# Substitutions at a nanobody's interface with a bacterial DUF433 protein

A tyrosine projected from a helix in the middle of the binding site, with polar and charged side chains around it. It belonged to the target, a bacterial DUF433 domain-containing protein, and the binder was a nanobody (VHH). None of the designs was made or assayed; their structures and binding effects were all computed.

Target sequence: MTQAAIKTLHPHIDARADYCGGHPIITGTKFPVHSVVNYVLRQGLSPEELVKEFSHLTLAQVYDALSYYYDHKEEIDRELDESTEDKLRAAKHI

Starting nanobody: DVQLVESGGGLVQPGGSLRLSCAASGFTRLVLAMGWFRQAPGKEREFIGSIRTSDGRTFYAVSEKGRFTISRDNSKNTLYLQMNSLRPEDTAVYYCAAGRDTEDGNLYLYWGQGTLVTVSS

Predicted complex (target, then binder):
């Protein structure tokens, strides 16, 4: 018996609870939706600039992540607020 | 690429104050946070605090309660660390850091070369 994947309205987004603690990511990557939101909507990069900097991403994926954000705004905003401090504390030293 | 240059370090007596500056240049739009770290001789590098670039919200290590203040001048891409009530234990090289996302959702840190603060009589 094959268990069907949880479907979303956003074909490029994976929000499975057991994969990354339920944080939405771009399918096939570890790149979080909240990072797309931060770079594009808060830091002012265009989607085109973002894919130039993260060349493993496509424009379709970036626009799907932004669409997902507007369907899940409170969740993603909370992730942004919680993640910055944790990321800095976890950053590796040389 | 982002370049960071710290300044303002030097010799100060116990109980004194210093203000450190960090000038950021280059492609700074990828920077999600900036922060201060320090490393005393023979110790691991220690987080002091950070500021989120999108809204200016600050976060501090609990151990530095009330003595250190982080601020940022957005118009000049300059990060500040105001240090008050300095103690000999604060003697360290102080580093400015700027972070951007990696492909793994972690933060890549760009580092300055550091500025030495010596607190001694």
């Amino acid at each position: 018996m094959t268990q069907a994947a949880i479907k979303t309205l956003h074909p490029h987004i994976d929000a499975r609870a057991d994969y990354c603690g339920g944080h939405p990511i771009i399918t096939g990557t570890k790149f979080p939706v909240h990072s797309v939101v931060n770079y594009v909507l808060r830091q002012g990069l265009s989607p085109e600039e973002l894919v130039k900097e993260f060349s493993h991403l496509t424009l379709a994926q970036v626009y799907d992540a932004l669409s997902y954000y507007y369907d899940h705004k409170e969740e993603i905003d909370r992730e942004l607020d919680e993640s910055t401090e944790d990321k800095l504390r976890a950053a590796k030293h040389i | 690429d982002v370049q960071l240059v710290e300044s303002g370090g030097g010799l100060v007596q116990p109980g004194g104050s210093l203000r450190l500056s960090c000038a950021a240049s280059g492609f700074t739009r990828l920077v999600l946070a900036m922060g201060w770290f320090r490393q005393a001789p023979g110790k691991e590098r220690e987080f002091i605090g950070s500021i989120r670039t999108s809204d200016g919200r600050t976060f501090y290590a609990v151990s530095e309660k009330g003595r250190f203040t982080i601020s940022r001048d957005n118009s000049k891409n300059t990060l500040y660390l105001q240090m008050n009530s300095l103690r000999p234990e604060d003697t360290a090289v102080y580093y400015c850091a700027a972070g951007r996302d990696t492909e793994d959702g972690n933060l890549y840190l760009y580092w300055g070369q550091g500025t030495l603060v010596t607190v001694s009589s």

Residues were numbered sequentially along each chain, without an antibody numbering scheme. In the starting model, the binder's first and third complementarity-determining regions (CDR1 and CDR3) met at that tyrosine, target Tyr39. CDR2 reached toward another target helix, which carried Asp81, Lys87 and Leu88. Every substitution was made in the binder, and each variant was compared with its parent, the best design up to that point.

## The loops around target Tyr39

The substitution p.Leu30Tyr decreased predicted affinity. In the parent, binder Leu30 lay against target Tyr39, Leu45 and Glu53, and its backbone hydrogen-bonded to Tyr39. The variant could not be placed reliably on the target, so its contacts were unknown. A long, rigid phenol may have fitted poorly where a branched aliphatic group had been.

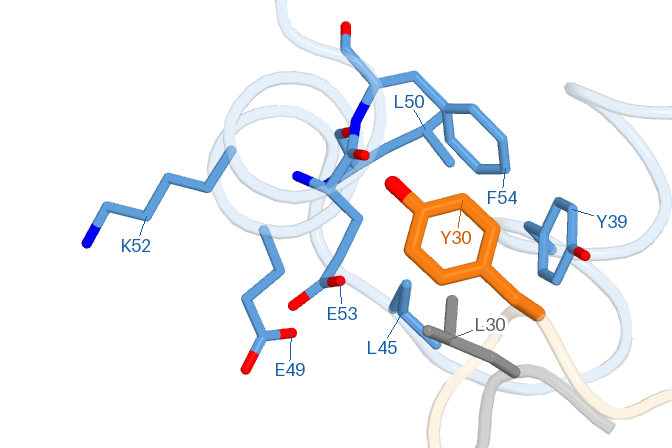
The p.Leu30Tyr variant laid onto the parent's pose near target Tyr39, Leu45 and Glu53, with the old side chain gray, the new one orange and target residues blue. Each close-up shows one of several predicted models, with close polar atoms joined by dashes; the text follows the consensus of the predictions, so the two can differ.

A variant combining p.Val31Ile, p.Asp101Gly and p.Thr102Ser was a poorer predicted binder. Binder Asp101 had hydrogen-bonded to target Ser35 and Tyr39 and formed a salt bridge with Lys87. Binder Val31 had bonded through its backbone to target Gln43, whereas Thr102 only grazed the target. No dependable model of the new complex emerged. Glycine removes the carboxylate and loosens a loop, a plausible cause that was not tested alone.

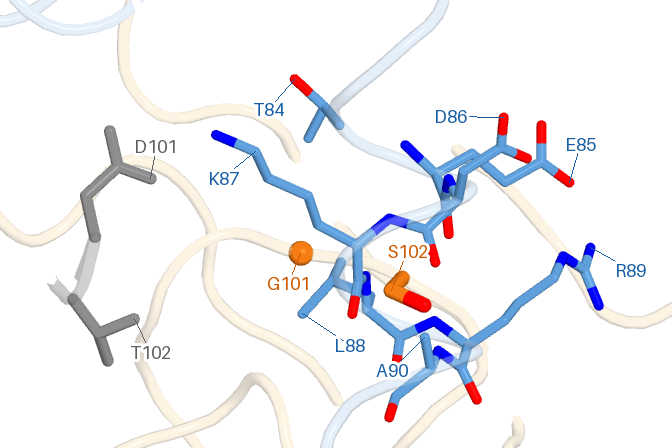
The p.Asp101Gly and p.Thr102Ser substitutions laid onto the parent's pose beside target Thr84, Lys87 and Leu88.

Together, p.Leu30His, p.Thr53Tyr and p.Glu103Phe were computed to be unfavorable. Besides the Leu30 contacts, the parent had a hydrogen bond from binder Thr53 to target Gln43, and binder Glu103 rested against target His56. The variant's position was uncertain, and any of the new rings might have been difficult to accommodate.

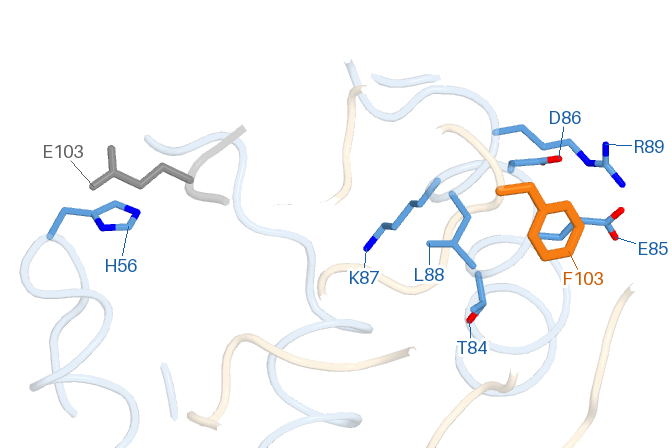
The p.Glu103Phe substitution laid onto the parent's pose, with target His56, Lys87 and Leu88.

Predicted affinity decreased with p.Phe59Tyr, p.Arg100Glu and p.Asp101Leu combined. Binder Phe59 had touched target Glu85, while binder Arg100 and Asp101 had paired with target Glu53 and Lys87, respectively. Without a trustworthy pose, the explanation remained an inference: glutamate at position 100 would face a like charge, and leucine at 101 could not replace the aspartate's polar contacts.

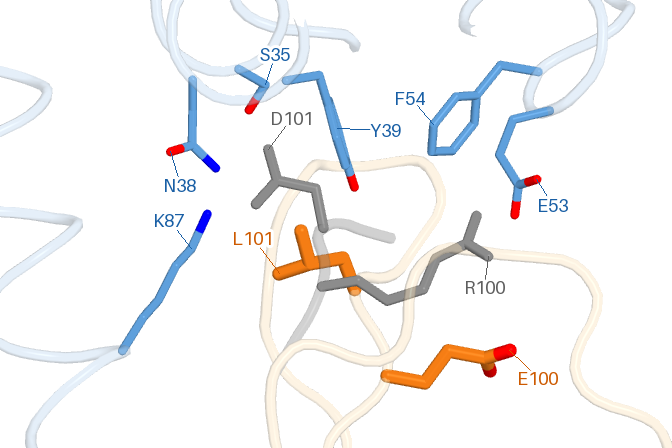
The p.Asp101Leu and p.Arg100Glu substitutions with target Ser35, Tyr39, Glu53 and Lys87.

On its own, p.Arg29Val was predicted to be deleterious. Binder Arg29 had lain along target Leu45, hydrogen-bonded to the backbone of Gly44 and formed a salt bridge with Glu49. The variant's binding mode was unresolved, but valine has neither the reach nor the charge to reproduce that arrangement.

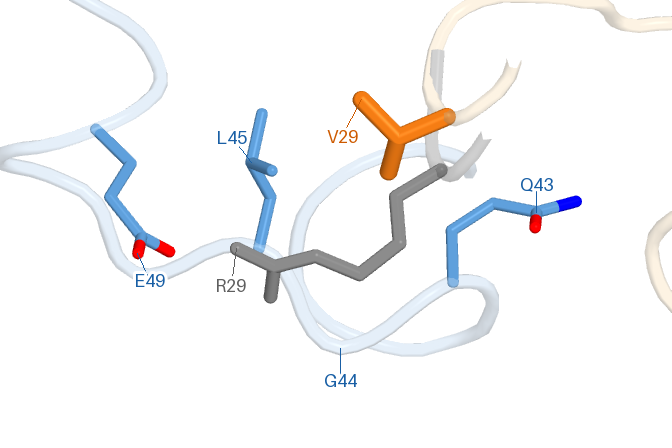
The p.Arg29Val substitution with target Gly44, Leu45 and Glu49.

The p.Leu32Asn variant was also a poorer predicted binder. Binder Leu32 had rested against target Tyr39, and no reliable placement was found with asparagine. An amide is costly to remove from water and probably made a poor partner for the aromatic ring. The starting design remained the parent.

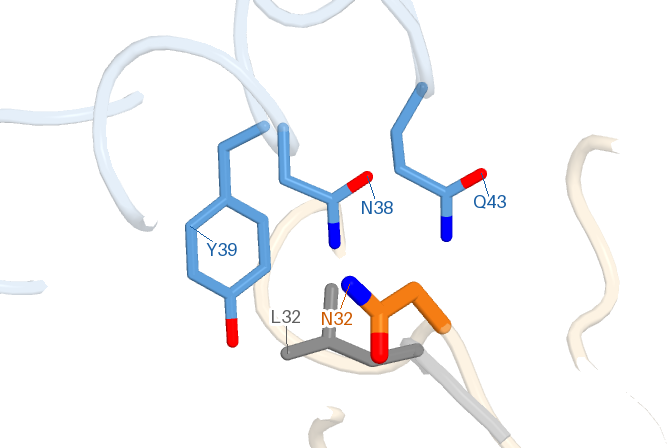
The p.Leu32Asn variant laid onto the parent's pose beside target Asn38, Tyr39 and Gln43.

## From target Ser35 to the C-terminal helix

The combination of p.Ser50Phe, p.Asp101Glu and p.Leu109Phe greatly increased predicted affinity. Binder Phe50 lay against target Leu88, which serine had scarcely reached. Binder Glu101 retained the links to target Ser35, Tyr39 and Lys87. Where binder Leu109 had touched target Ala91, phenylalanine also covered Leu88 and His93.

Elsewhere, the binder's framework residues Phe37 and Phe47 met target Ile94, although binder Val31 and Thr53 lost their hydrogen bonds to target Gln43. Broader nonpolar burial may have accounted for the gain, but no substitution could be credited separately. This variant became the parent.

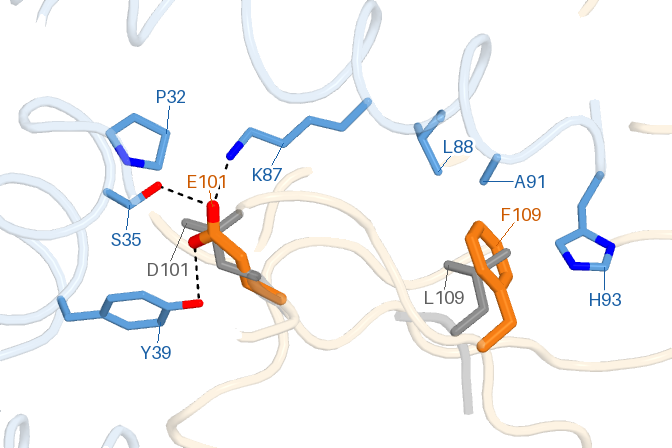
The p.Asp101Glu and p.Leu109Phe substitutions with target Ser35, Tyr39, Lys87, Leu88, Ala91 and His93.

## The acidic patch at target Glu49 and Glu53

The substitution p.Arg29Gln was computed to be unfavorable. Glutamine preserved the contact with target Leu45 but lost the salt bridge to Glu49, and a bridge appearing between binder Arg100 and target Glu53 evidently did not compensate. Taken with the valine result, this suggested that position 29 needed positive charge as well as length.

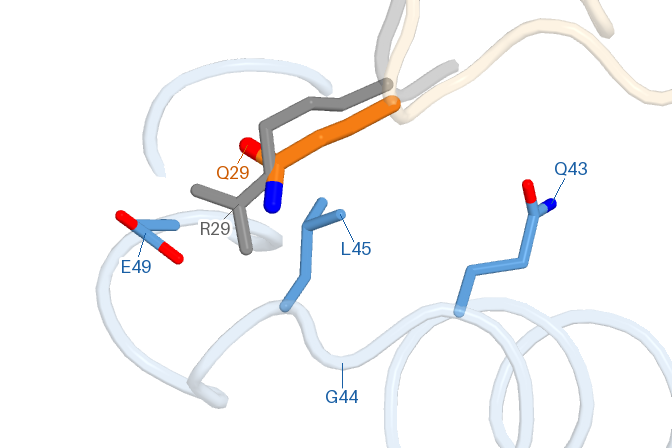
The p.Arg29Gln substitution with target Leu45 and Glu49.

With p.Arg100Ser, predicted affinity decreased sharply. Binder Arg100 only brushed target Glu53 in this parent, and serine made no persistent contact, so the contacts did not explain the size of the effect. Because the arginine had paired with Glu53 in other models, an intermittent salt bridge or longer-range attraction was possible. Both arginines were retained.

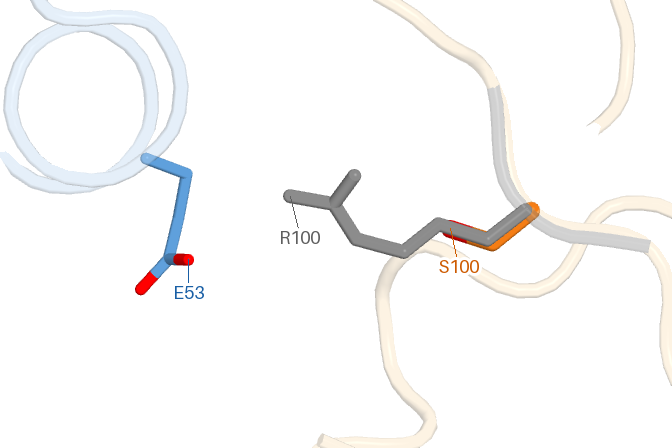
The p.Arg100Ser substitution with target Glu53.

## The surface around target Leu88

The reversion p.Phe50Ser was predicted to be beneficial and was carried forward. Serine gave up most of the ring's contact with target Leu88, but the backbone of binder residues 29 to 31 gained hydrogen bonds to target Tyr39 and Gln43. The bulky ring may have kept CDR1 from seating closely. The earlier gain therefore appeared to come from position 101, position 109 or both, showing how a favorable combination can conceal an unfavorable member.

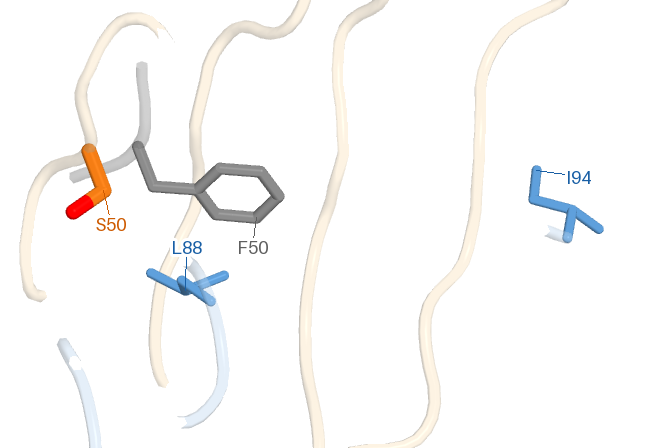
The p.Phe50Ser substitution with target Leu88 and Ile94.

Introducing p.Leu107Trp gave a better predicted binder, which became the parent. Binder Leu107 had contacted target Lys87, whereas tryptophan spanned Thr84, Lys87 and Leu88. A broad indole can cover adjacent helical turns, including the aliphatic stem of a lysine. That coverage apparently outweighed losses elsewhere, among them the salt bridge from binder Glu101 to target Lys87.

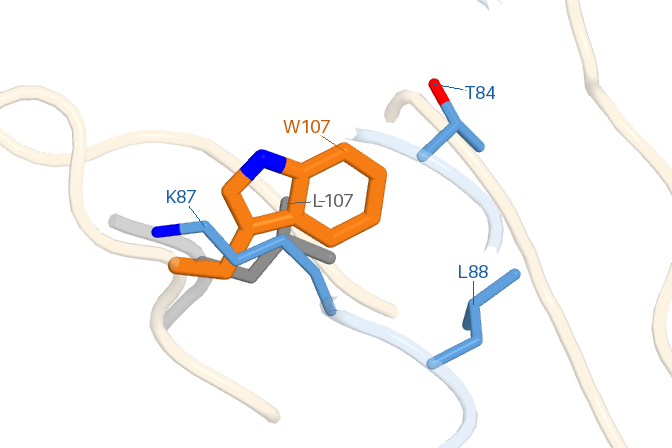
The p.Leu107Trp substitution with target Thr84, Lys87 and Leu88.

## Target Tyr39 and the surrounding rim

A variant carrying p.Leu30Ser, p.Ala33Ile and p.Ser54Tyr was a much poorer predicted binder. Binder Ser30 kept the backbone hydrogen bond to target Tyr39 but lost leucine's packing against Tyr39 and Glu53. Binder Ile33 reached target Thr84 as well as Leu88, while binder Trp107 lost contact with that leucine. Binder Tyr54 hydrogen-bonded to target Arg42. A gap at position 30 or crowding at 33 could have been responsible, and the parent was kept.

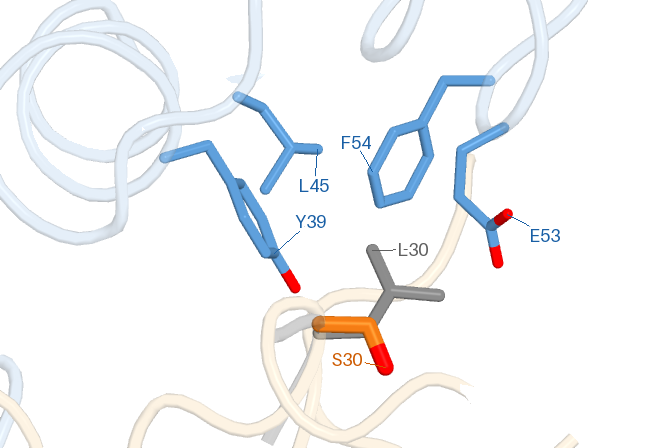
The p.Leu30Ser substitution with target Tyr39, Leu45 and Glu53.

The set p.Glu101Asp, p.Glu103His and p.Asp104Glu was predicted to be neutral and was not adopted. Binder Asp101 kept the bonds to target Ser35 and Tyr39 and restored the Lys87 salt bridge. Binder His103 preserved the backbone bond to target His56 and added contact with Phe54, while position 104 still only skimmed target Lys30. Either acid thus seemed acceptable at 101, pointing indirectly to binder Phe109 as the source of the earlier large gain.

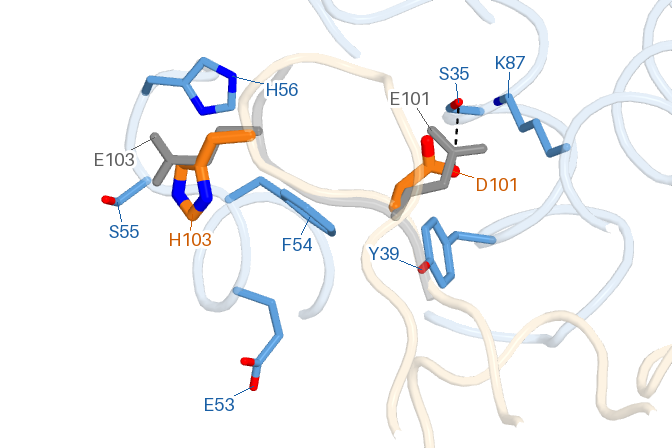
The p.Glu101Asp and p.Glu103His substitutions with target Ser35, Tyr39, Phe54, His56 and Lys87.

Combining p.Ser54Trp, p.Phe59Arg and p.Glu103Pro left predicted affinity essentially unchanged, and the parent stood. Binder Trp54 stayed against target Arg42 but lost the backbone bond to Gln43. Binder Arg59 formed a salt bridge with target Glu85, which phenylalanine had hardly touched. Binder Pro103 kept the backbone bond to target His56 and also met Phe54. The changes may have offset one another, or each may have mattered little, as is common for solvent-exposed contacts.

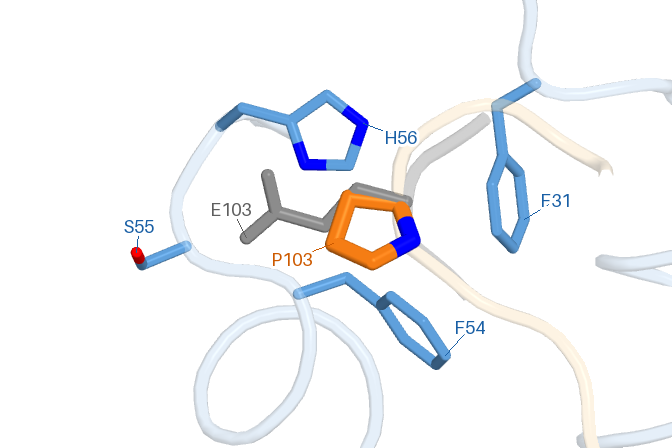
The p.Glu103Pro substitution with target Phe31, Phe54 and His56.

The substitution p.Leu32Phe was computed to be strongly unfavorable and was rejected. Leucine had fitted against target Tyr39 and Gln43, whereas phenylalanine made only glancing contact with these residues, Asn38 and Thr84. Packing was also lost between binder Glu101 and target Ser35, and between binder Trp107 and target Leu88. Since asparagine had fared poorly too, position 32 appeared to require leucine's shape as well as its nonpolar character.

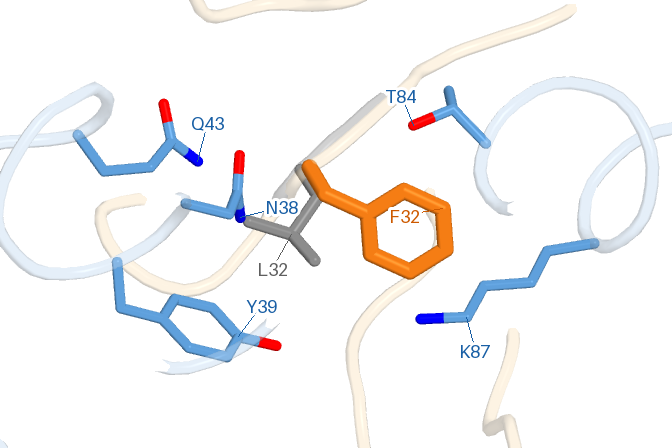
The p.Leu32Phe substitution with target Asn38, Tyr39, Gln43 and Thr84.

Made alone, p.Ser54Tyr was predicted to be neutral and was not carried forward. Tyrosine maintained the contact with target Arg42 but lost the backbone bond to Gln43. This tolerance implied that the large loss in the earlier variant containing Tyr54 arose from p.Leu30Ser, p.Ala33Ile or both.

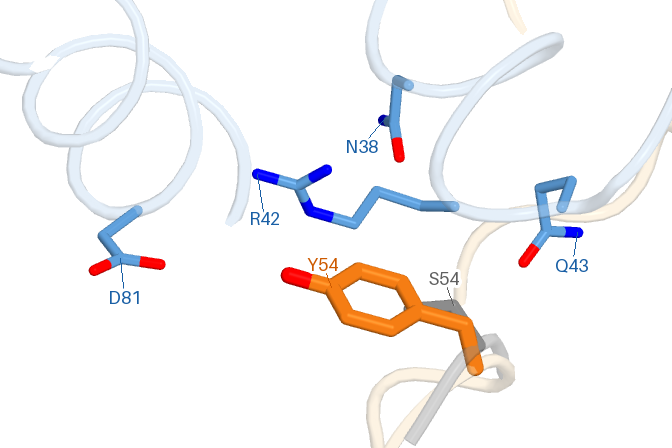
The p.Ser54Tyr substitution with target Arg42 and Gln43.

## The interface as a whole

The best design carried p.Asp101Glu, p.Leu107Trp and p.Leu109Phe. It was a far better predicted binder than the starting nanobody, and its interface was modelled with confidence.

Final nanobody: DVQLVESGGGLVQPGGSLRLSCAASGFTRLVLAMGWFRQAPGKEREFIGSIRTSDGRTFYAVSEKGRFTISRDNSKNTLYLQMNSLRPEDTAVYYCAAGRETEDGNWYFYWGQGTLVTVSS

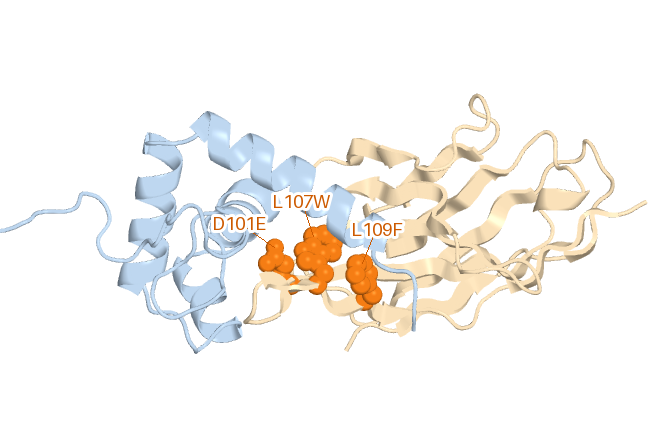
The whole final complex, with the target pale blue, the binder pale orange and the side chains that differ from the start as orange spheres.

The predictions favored a binder that fitted closely around target Tyr39 and broadly covered the helix bearing target Leu88. Around the tyrosine, they favored leucines at binder positions 30 and 32 and an acidic residue at 101 to bond with target Ser35. Along the helix, they favored large aromatic side chains: tryptophan at binder position 107 and, on less direct evidence, phenylalanine at 109. Small serine was preferred to phenylalanine at binder position 50, and arginines at 29 and 100 suited target Glu49 and Glu53.

Binder position 54 tolerated large rings, and positions 59, 103 and 104 accepted changes in some combinations, without predicted benefit. The changes to avoid were removing either arginine's charge, adding an aromatic ring at position 50, and replacing the leucines beside target Tyr39 with polar or aromatic residues.